Scientist: The surface this antibody Fv covers on its target, a DUF2493 domain-containing protein from a marine sediment metagenome, takes in a helix and the neighbouring strands and loops.

The target sequence is MKVIVCGDRHWIGWAAIKRELERLPSDTVIIHGAAKGADTIAGVLGVRMGLEVRVYPAEWEQFGRAAGAIRNKWMLDARPNLVLAFHNDIRRSRGTANMIGIARKKGVEVKLFED

The starting design is VH: QVQLVQSGAEVKKPGSSVKVSCKASGYTFKGYALHWVRQAPGQGLEWIGYILLIFSVAEYNQKFKDKATITADESTNTAYMELSSLRSEDTAVYYCARMTNSFDYWGQGTLVTVSS VL: DIQMTQSPSTLSASVGDRVTITCSASSSVKNLHWYQQKPGKAPKLLIYTGSKRYSGVPARFSGSGSGTEFTLTISSLQPDDFATYYCHQTYSLPQTFGQGTKVEVK

Predicted complex (target, then binder):
């Protein structure tokens, strides 16, 4: 099972992310974009829980303002089964809104968590 | 094609320190946790800790918290483990290992011998 | 800390035997792996996440179990299989290994 974790760069709710990751199968691959907040928490928790973690950093120097959206497409090209998004107001986050939007267009399940 | 190549054997005196290297190739080094495991002569395997370079995070088995320091250099794809205040009971083979969900690739091991 | 206890510590067997090694965890784990180690060599991954064979591992190796009890089975022991075997949990830090099971010639 391949799961994208995305969300707020200021997310500090370790317990919320841990709770959702604990529900996943032990052979789950966690995919994240190396952002601060939700991505970092998911990456560290993935290692602590013995889950495989795949990292897709945005290439800001090469692609400028488009780097986040391009990186989100690269994560979607890995054919994830699920997106977990941790954000209190996705209208204020272009990166998280973009990830949710393109995932839904491809028929990938998205679960949004607010705190 | 994944390869982990460790530095050579070391003979050290008690009270000194040693720095073991683990050079990675064939994968995106900074994106995977790189772990250290030891095996004392005739003994089993003991987990020391890991580094996840992309977030500058290292975590340790409490047993080794004051003994080991794990670092990495992205520019050379090399992880390091420094052992301080060496004692004879620190004599062991030290392995680095790449973690996916398990240790699928291991370094060849570095024997550290601590004797007066 | 989750303690991993292997049984037996030493096992004498002949080529062709069915060999069973058990690993007991002090609390429930979801992530258990098996390694083979020969003298002077690094461990080699055999089984990951309880039952999945790693690439290139012969089909005579199988893993089973869940929760606190796990088993590595070698269905027909071959000469290359005389080695020490370790279970490993990665579910909770600190990661821990079983003490090892040496499979030796009878």
């Amino acid at each position: 099972m391949k799961v994208i974790v995305c969300g707020d760069r200021h997310w500090i709710g370790w317990a919320a992310i841990k709770r959702e990751l604990e529900r996943l199968p032990s052979d789950t691959v966690i995919i994240h974009g190396a952002a601060k907040g939700a991505d970092t928490i998911a990456g560290v928790l993935g290692v602590r829980m013995g889950l495989e973690v795949r990292v897709y950093p945005a290439e800001w120097e090469q692609f400028g303002r488009a780097a986040g959206a391009i990186r989100n497409k690269w994560m979607l090209d890995a054919r994830p089964n699920l997106v977990l998004a941790f954000h209190n107001d996705i209208r204020r986050s272009r990166g998280t809104a973009n990830m949710i939007g393109i995932a839904r267009k491809k028929g990938v399940e998205v679960k949004l968590f607010e705190d | 094609q994944v390869q982990l190549v460790q530095s050579g054997a070391e003979v050290k005196k008690p009270g000194s320190s040693v720095k073991v290297s683990c050079k990675a190739s064939g994968y995106t080094f900074k994106g995977y946790a790189l772990h250290w495991v030891r095996q004392a002569p005739g003994q089993g395997l003991e987990w020391i800790g890991y580094i996840l370079l992309i977030f500058s995070v290292a975590e340790y088995n409490q047993k080794f918290k004051d003994k080991a320091t794990i670092t990495a250099d992205e520019s050379t794809n090399t992880a390091y483990m420094e052992l301080s205040s060496l004692r004879s009971e620190d004599t062991a083979v030290y392995y680095c290992a790449r973690m996916t969900n398990s240790f699928d690739y291991w370094g060849q091991g570095t024997l550290v011998t601590v004797s007066s | 800390d989750i303690q991993m206890t292997q049984s037996p510590s030493t096992l004498s067997a002949s080529v062709g035997d069915r060999v069973t090694i058990t690993c007991s965890a002090s609390s429930s784990v979801k992530n258990l792996h098996w390694y083979q180690q020969k003298p002077g060599k690094a461990p080699k991954l055999l089984i990951y996440t309880g039952s999945k064979r790693y690439s290139g591992v012969p089909a005579r190796f199988s893993g089973s179990g869940s929760g606190t009890e796990f088993t590595l089975t070698i269905s027909s022991l071959q000469p290359d299989d005389f080695a020490t075997y370790y279970c490993h949990q990665t579910y909770s830090l600190p990661q821990t290994f079983g003490q090892g099971t040496k499979v030796e010639v009878k």

Colleague: Numbering runs sequentially along each chain. All structures and binding effects here come from computation, with nothing measured in a laboratory. Each mutant is compared with the baseline, the best design so far.

Scientist: What does heavy-chain I54M, in CDR-H2, do?

Colleague: It ranks far lower. Isoleucine rests against the target's A34 and V55, whereas methionine keeps only V55. A flexible, unbranched chain probably fills this spot less snugly.

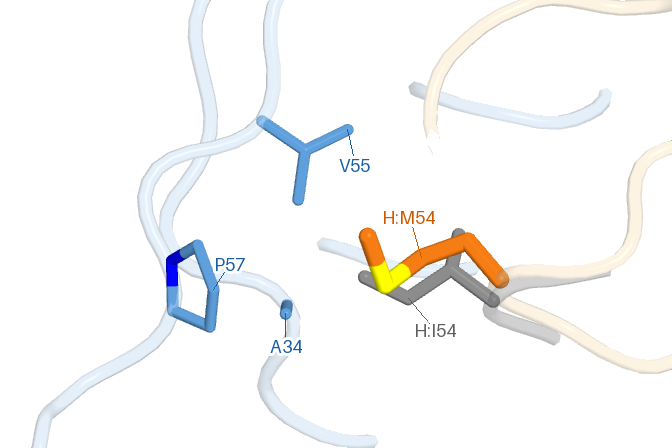
Heavy-chain I54M beside target A34, V55 and P57, with the old side chain gray, the new one orange and target residues blue. Each close-up shows one of several predicted models, with close polar atoms joined by dashes; the discussion ignores those that don't recur across predictions.

Scientist: And heavy-chain I54V together with N101K, in CDR-H3?

Colleague: Predicted binding is reduced. Valine still meets target A34 and V55, and lysine, replacing a marginal asparagine, adds a salt bridge to target E52 and a hydrogen bond to the D27 backbone. Other contacts appear too, but heavy-chain A33 and M99 lose target V47 and G50, respectively. The interface seems to shift, and neither mutation can be singled out.

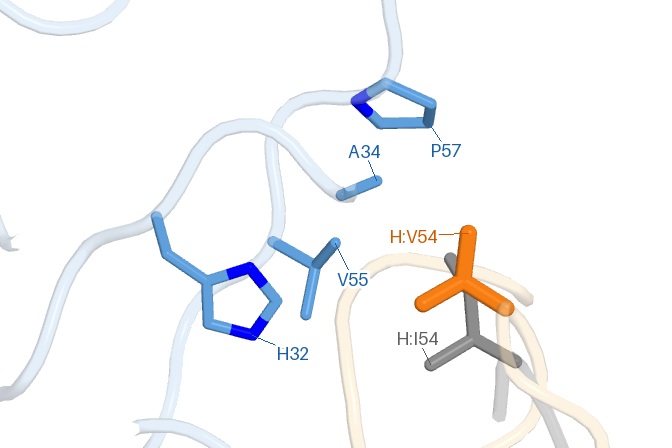
Heavy-chain I54V with target H32, A34, V55 and P57.

Scientist: How about heavy-chain Y32R, in CDR-H1, with Y50D, in CDR-H2?

Colleague: That mutant is far less likely to bind, by the model, and has no reliable placement. Originally heavy-chain Y32 only grazes target V53, while Y50 lies against target V47. A charge beside that valine could be costly, though the arginine may contribute.

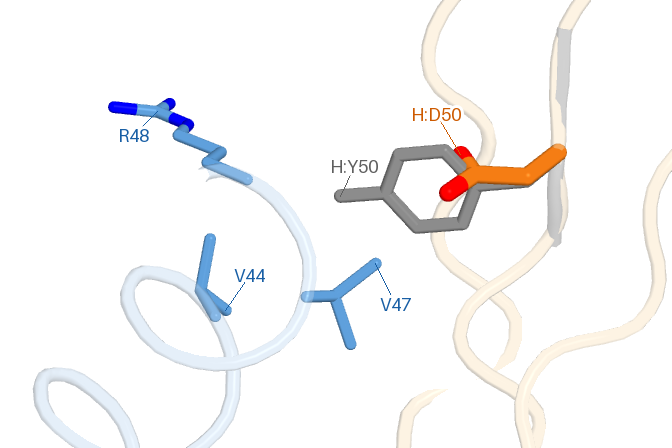
Heavy-chain Y50D, overlaid on the earlier design's pose, near target V44, V47 and R48.

Scientist: What happens with light-chain Y91L and L93G, in CDR-L3?

Colleague: They come out far behind in the prediction, with no dependable pose. Light-chain Y91 brushes target R48 and M49, and L93 leans on R48. Glycine removes that side chain and may loosen the loop, but the mutations' effects are not separated.

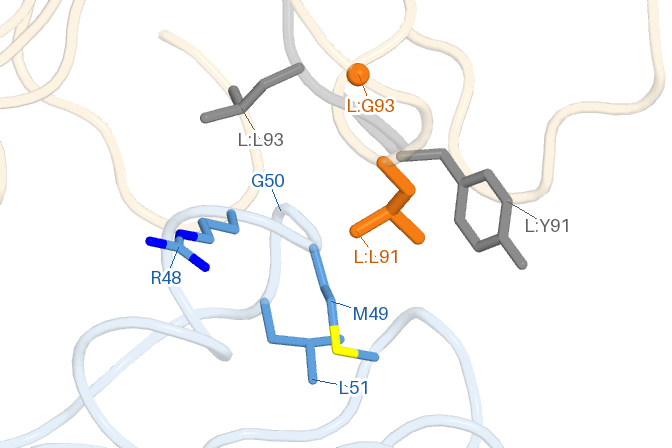
Light-chain Y91L and L93G, superposed on the earlier design's pose, with target R48, M49, G50 and L51.

Scientist: What of heavy-chain Y50I plus T100K?

Colleague: The pair is predicted to diminish binding sharply. The tyrosine covers target V47 and the CDR-H3 threonine touches target E52, but the mutant cannot be positioned with confidence. Keeping one residue hydrophobic and offering the glutamate a positive partner sounds reasonable, yet shape may matter more.

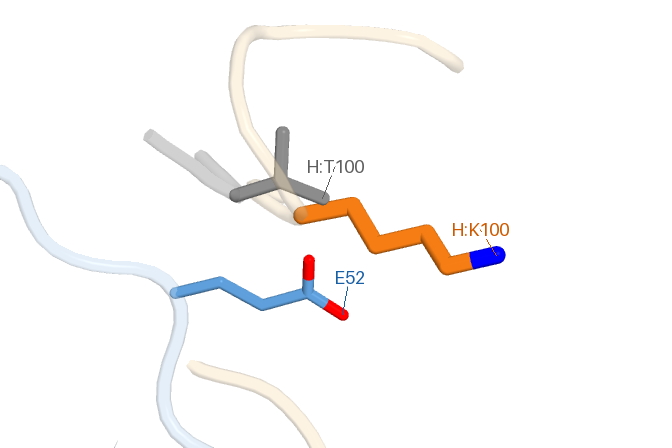
Heavy-chain T100K beside target E52.

Scientist: Suppose we combine heavy-chain E59D, in CDR-H2, with light-chain N31K, in CDR-L1?

Colleague: Predicted binding is greatly reduced, and the pose becomes uncertain. In the baseline, the glutamate forms a salt bridge with target R48, and the asparagine hydrogen-bonds to the target backbone at S26 and G50. Aspartate has less reach and lysine lacks the amide, so either could be responsible.

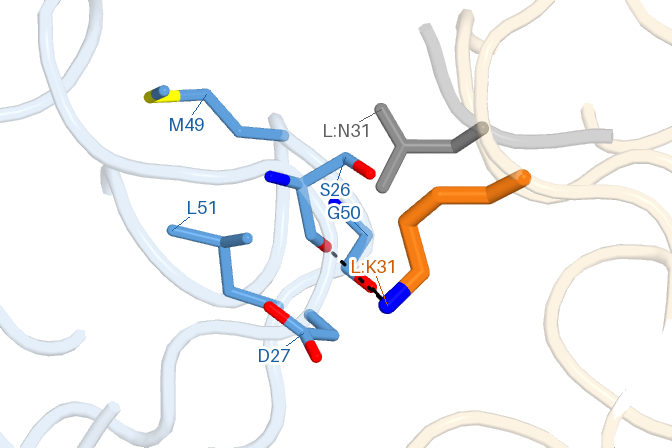
Light-chain N31K among target S26, D27, M49, G50 and L51.

Scientist: How does heavy-chain I54Y fare?

Colleague: It ranks lower. Tyrosine keeps target A34 but trades V55 for P57. The long ring apparently reaches past the spot that isoleucine fills.

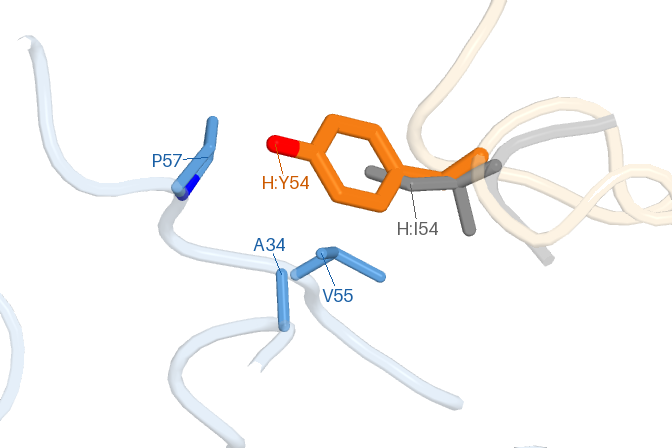
Heavy-chain I54Y with target A34, V55 and P57.

Scientist: And heavy-chain E59D paired with light-chain L93V?

Colleague: This mutant falls far behind in the prediction. Aspartate retains the salt bridge to target R48 but loses glutamate's packing against it. Valine still touches R48, and heavy-chain L52 picks up target V44. Shortening both side chains may leave the arginine less well enclosed.

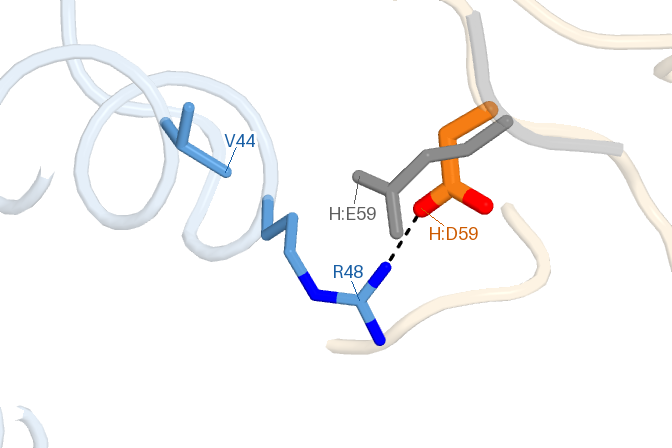
Heavy-chain E59D near target V44 and R48.

Scientist: What about heavy-chain E59D alone?

Colleague: It is less likely to bind, by the model. Again the salt bridge to target R48 survives without the packing, suggesting that glutamate's extra carbon is useful. The drop is smaller than in either pairing, so light-chain N31K and L93V each appear to add a cost alongside it.

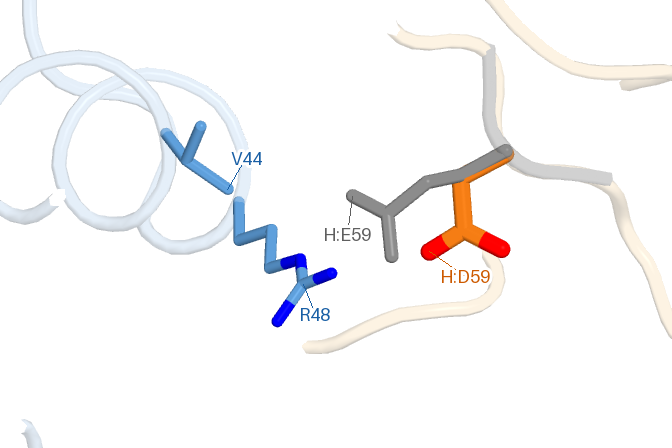
Heavy-chain E59D on its own, with target V44 and R48.

Scientist: Where does heavy-chain F55N with T100N land?

Colleague: It ranks much lower, with no trustworthy pose. The CDR-H2 phenylalanine spans target H32, A34 and T40, and the threonine meets target E52. A small polar asparagine could hardly replace that ring, although both mutations may count.

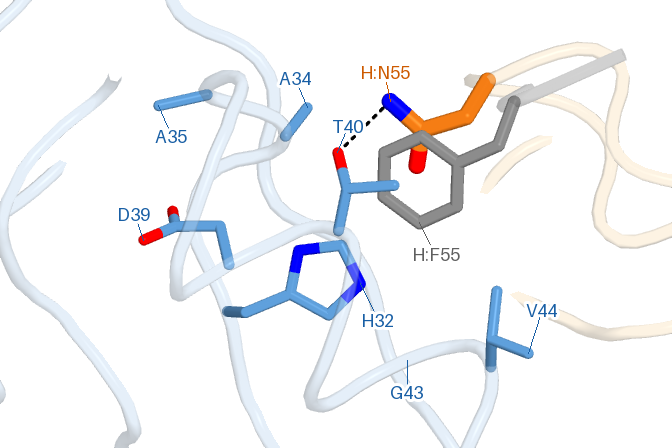
Heavy-chain F55N amid target H32, A34, A35, D39, T40, G43 and V44.

Scientist: And heavy-chain Y50E?

Colleague: It is predicted to diminish binding severely, and no convincing complex emerges. This mutation stands alone, so the position itself matters. Target V47 probably favors tyrosine's broad ring, and the nearby target R48 is not enough to rescue an acid.

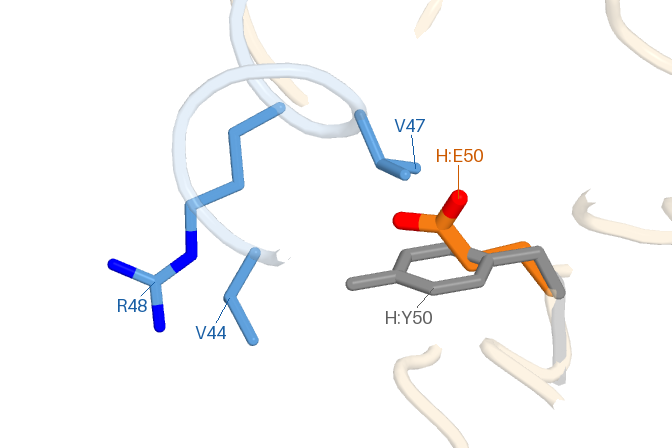
Heavy-chain Y50E, placed on the earlier design's pose, with target V44, V47 and R48.

Scientist: What comes of heavy-chain G31N, in CDR-H1, with I54V?

Colleague: Predicted binding is reduced. Asparagine settles against target V55, where glycine only skims V53 and V55. Meanwhile the valine loses target V55 and scarcely reaches A34. Both mutants containing I54V trail the baseline, which hints that valine is too small, though neither isolates it.

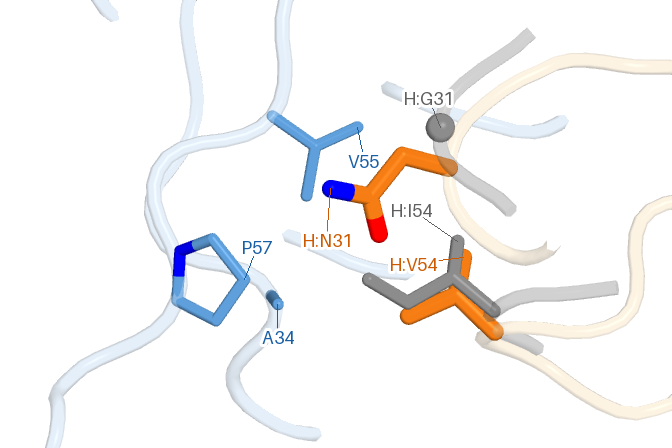
Heavy-chain I54V and G31N with target A34, V55 and P57.

Scientist: How about light-chain S92W, in CDR-L3?

Colleague: It comes out far behind in the prediction. Serine lightly touches target R48, while tryptophan finds no stable contact, and light-chain N31 loses its hydrogen bond to the target's S26 backbone. The bulk may disturb the neighbouring loop.

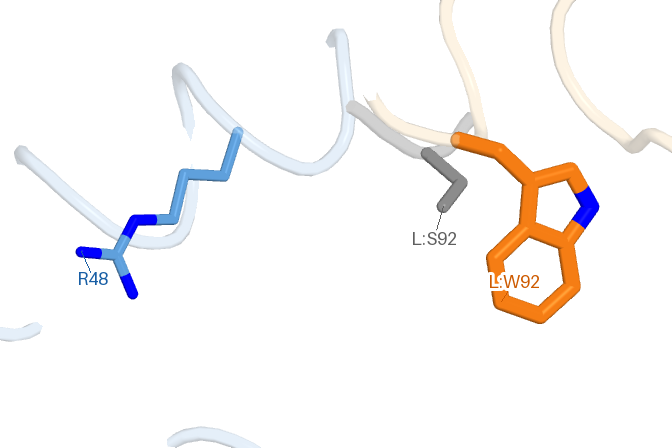
Light-chain S92W near target R48.

Scientist: What about light-chain N31Q with Q95F?

Colleague: Predicted binding is improved, and this becomes the baseline. The new glutamine preserves the hydrogen bonds to the target backbone at S26 and G50 and also nestles against G50. In CDR-L3, phenylalanine lies against target R48, where the old glutamine has no lasting contact. Light-chain T49 also gains target S26. Added packing with the polar bonds intact plausibly explains the gain, but the credit belongs to the pair.

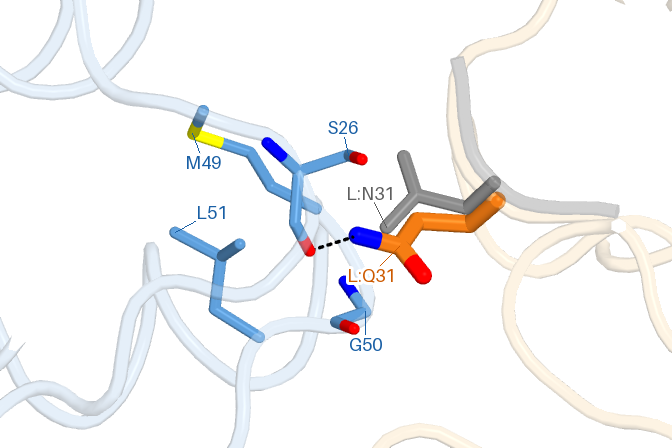
Light-chain N31Q with target S26, M49, G50 and L51.

Scientist: On that baseline, what does heavy-chain M99Q, in CDR-H3, do?

Colleague: It ranks higher and is carried forward too. Methionine touches target V47 and G50. Glutamine gives up G50 but stays against V47 and hydrogen-bonds to its backbone. Its amide likely satisfies a carbonyl near the end of the helix, which methionine's side chain cannot do.

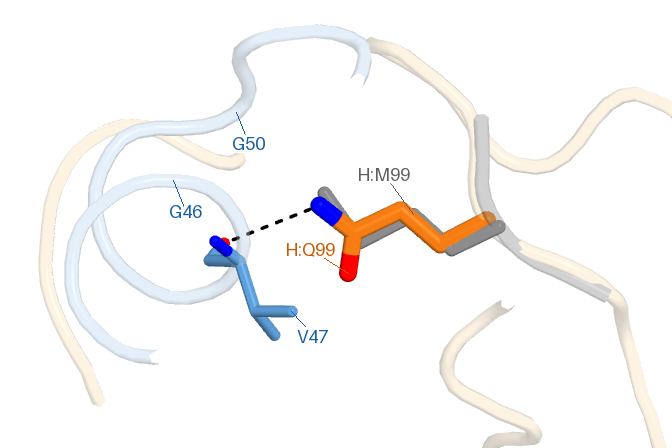
Heavy-chain M99Q beside target G46, V47 and G50.

Scientist: And heavy-chain F55R?

Colleague: The model makes it less likely to bind. Arginine hydrogen-bonds to the target's A34 backbone and lies along K36 and T40, but loses phenylalanine's packing on H32 and A34. The new bond apparently cannot make up for the ring.

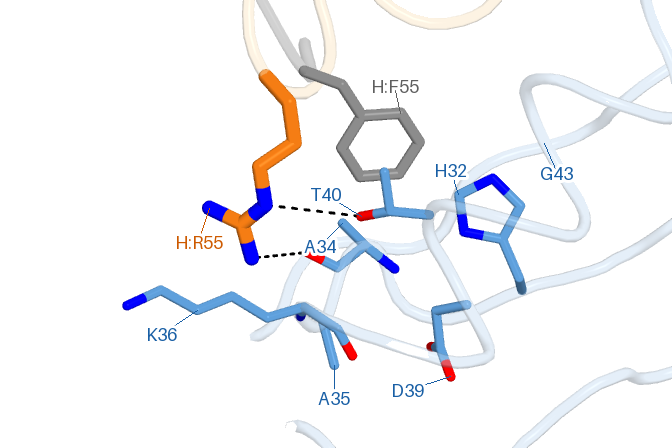
Heavy-chain F55R among target H32, A34, A35, K36, D39, T40 and G43.

Scientist: What about heavy-chain Y50K with F55L?

Colleague: Predicted binding is greatly reduced. Lysine still touches target V47, but heavy-chain Q99 loses its packing there. Leucine keeps target H32 and T40 while exchanging A34 for G43. Removing both aromatic rings probably worsens the fit, though their shares are unclear.

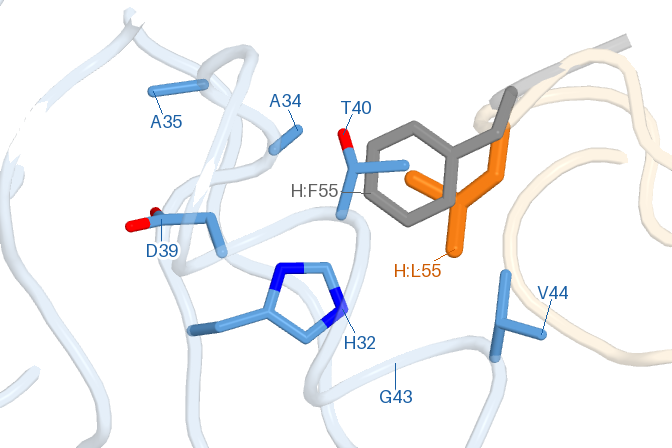
Heavy-chain F55L with target H32, A34, A35, D39, T40, G43 and V44.

Scientist: Which design is best overall?

Colleague: The one carrying light-chain N31Q and Q95F and heavy-chain M99Q. It ranks far above the start, with a confidently predicted interface.

Its sequence is VH: QVQLVQSGAEVKKPGSSVKVSCKASGYTFKGYALHWVRQAPGQGLEWIGYILLIFSVAEYNQKFKDKATITADESTNTAYMELSSLRSEDTAVYYCARQTNSFDYWGQGTLVTVSS VL: DIQMTQSPSTLSASVGDRVTITCSASSSVKQLHWYQQKPGKAPKLLIYTGSKRYSGVPARFSGSGSGTEFTLTISSLQPDDFATYYCHQTYSLPFTFGQGTKVEVK

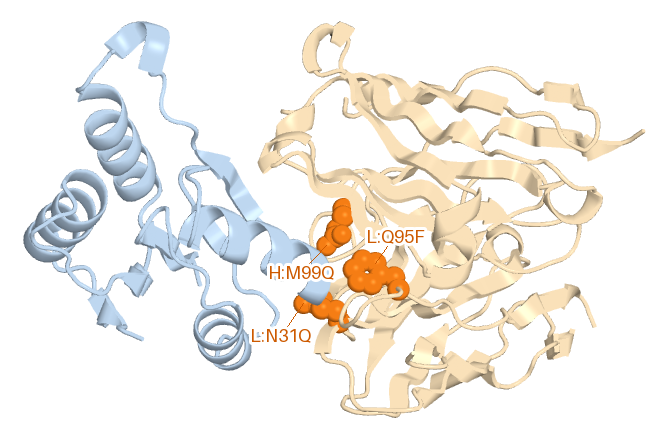
The whole final complex, with the target pale blue, the binder pale orange and side chains that differ from the start as orange spheres.

Scientist: So what does this target want from a binder?

Colleague: The predictions favor closely fitted hydrophobic side chains in CDR-H2: heavy-chain I54 on target A34 and V55, the F55 ring across H32, A34 and T40, and the Y50 ring on V47. Target R48 suits a full-length acid, heavy-chain E59, with light-chain L93 and F95 packed against the arginine.

Exposed target backbone suits glutamines: heavy-chain Q99 at V47 and light-chain Q31 at S26 and G50, although Q31 and F95 are supported only as a pair. Light-chain K30 and T90 also bond to the target backbone, at E22 and G50, and light-chain K52 pairs with target D27, but these positions are not varied.

The predictions argue against replacing the CDR-H2 aromatics, reshaping heavy-chain I54, shortening the side chains around target R48, or putting bulk at light-chain S92. A new polar bond seems to help when the surrounding packing largely survives.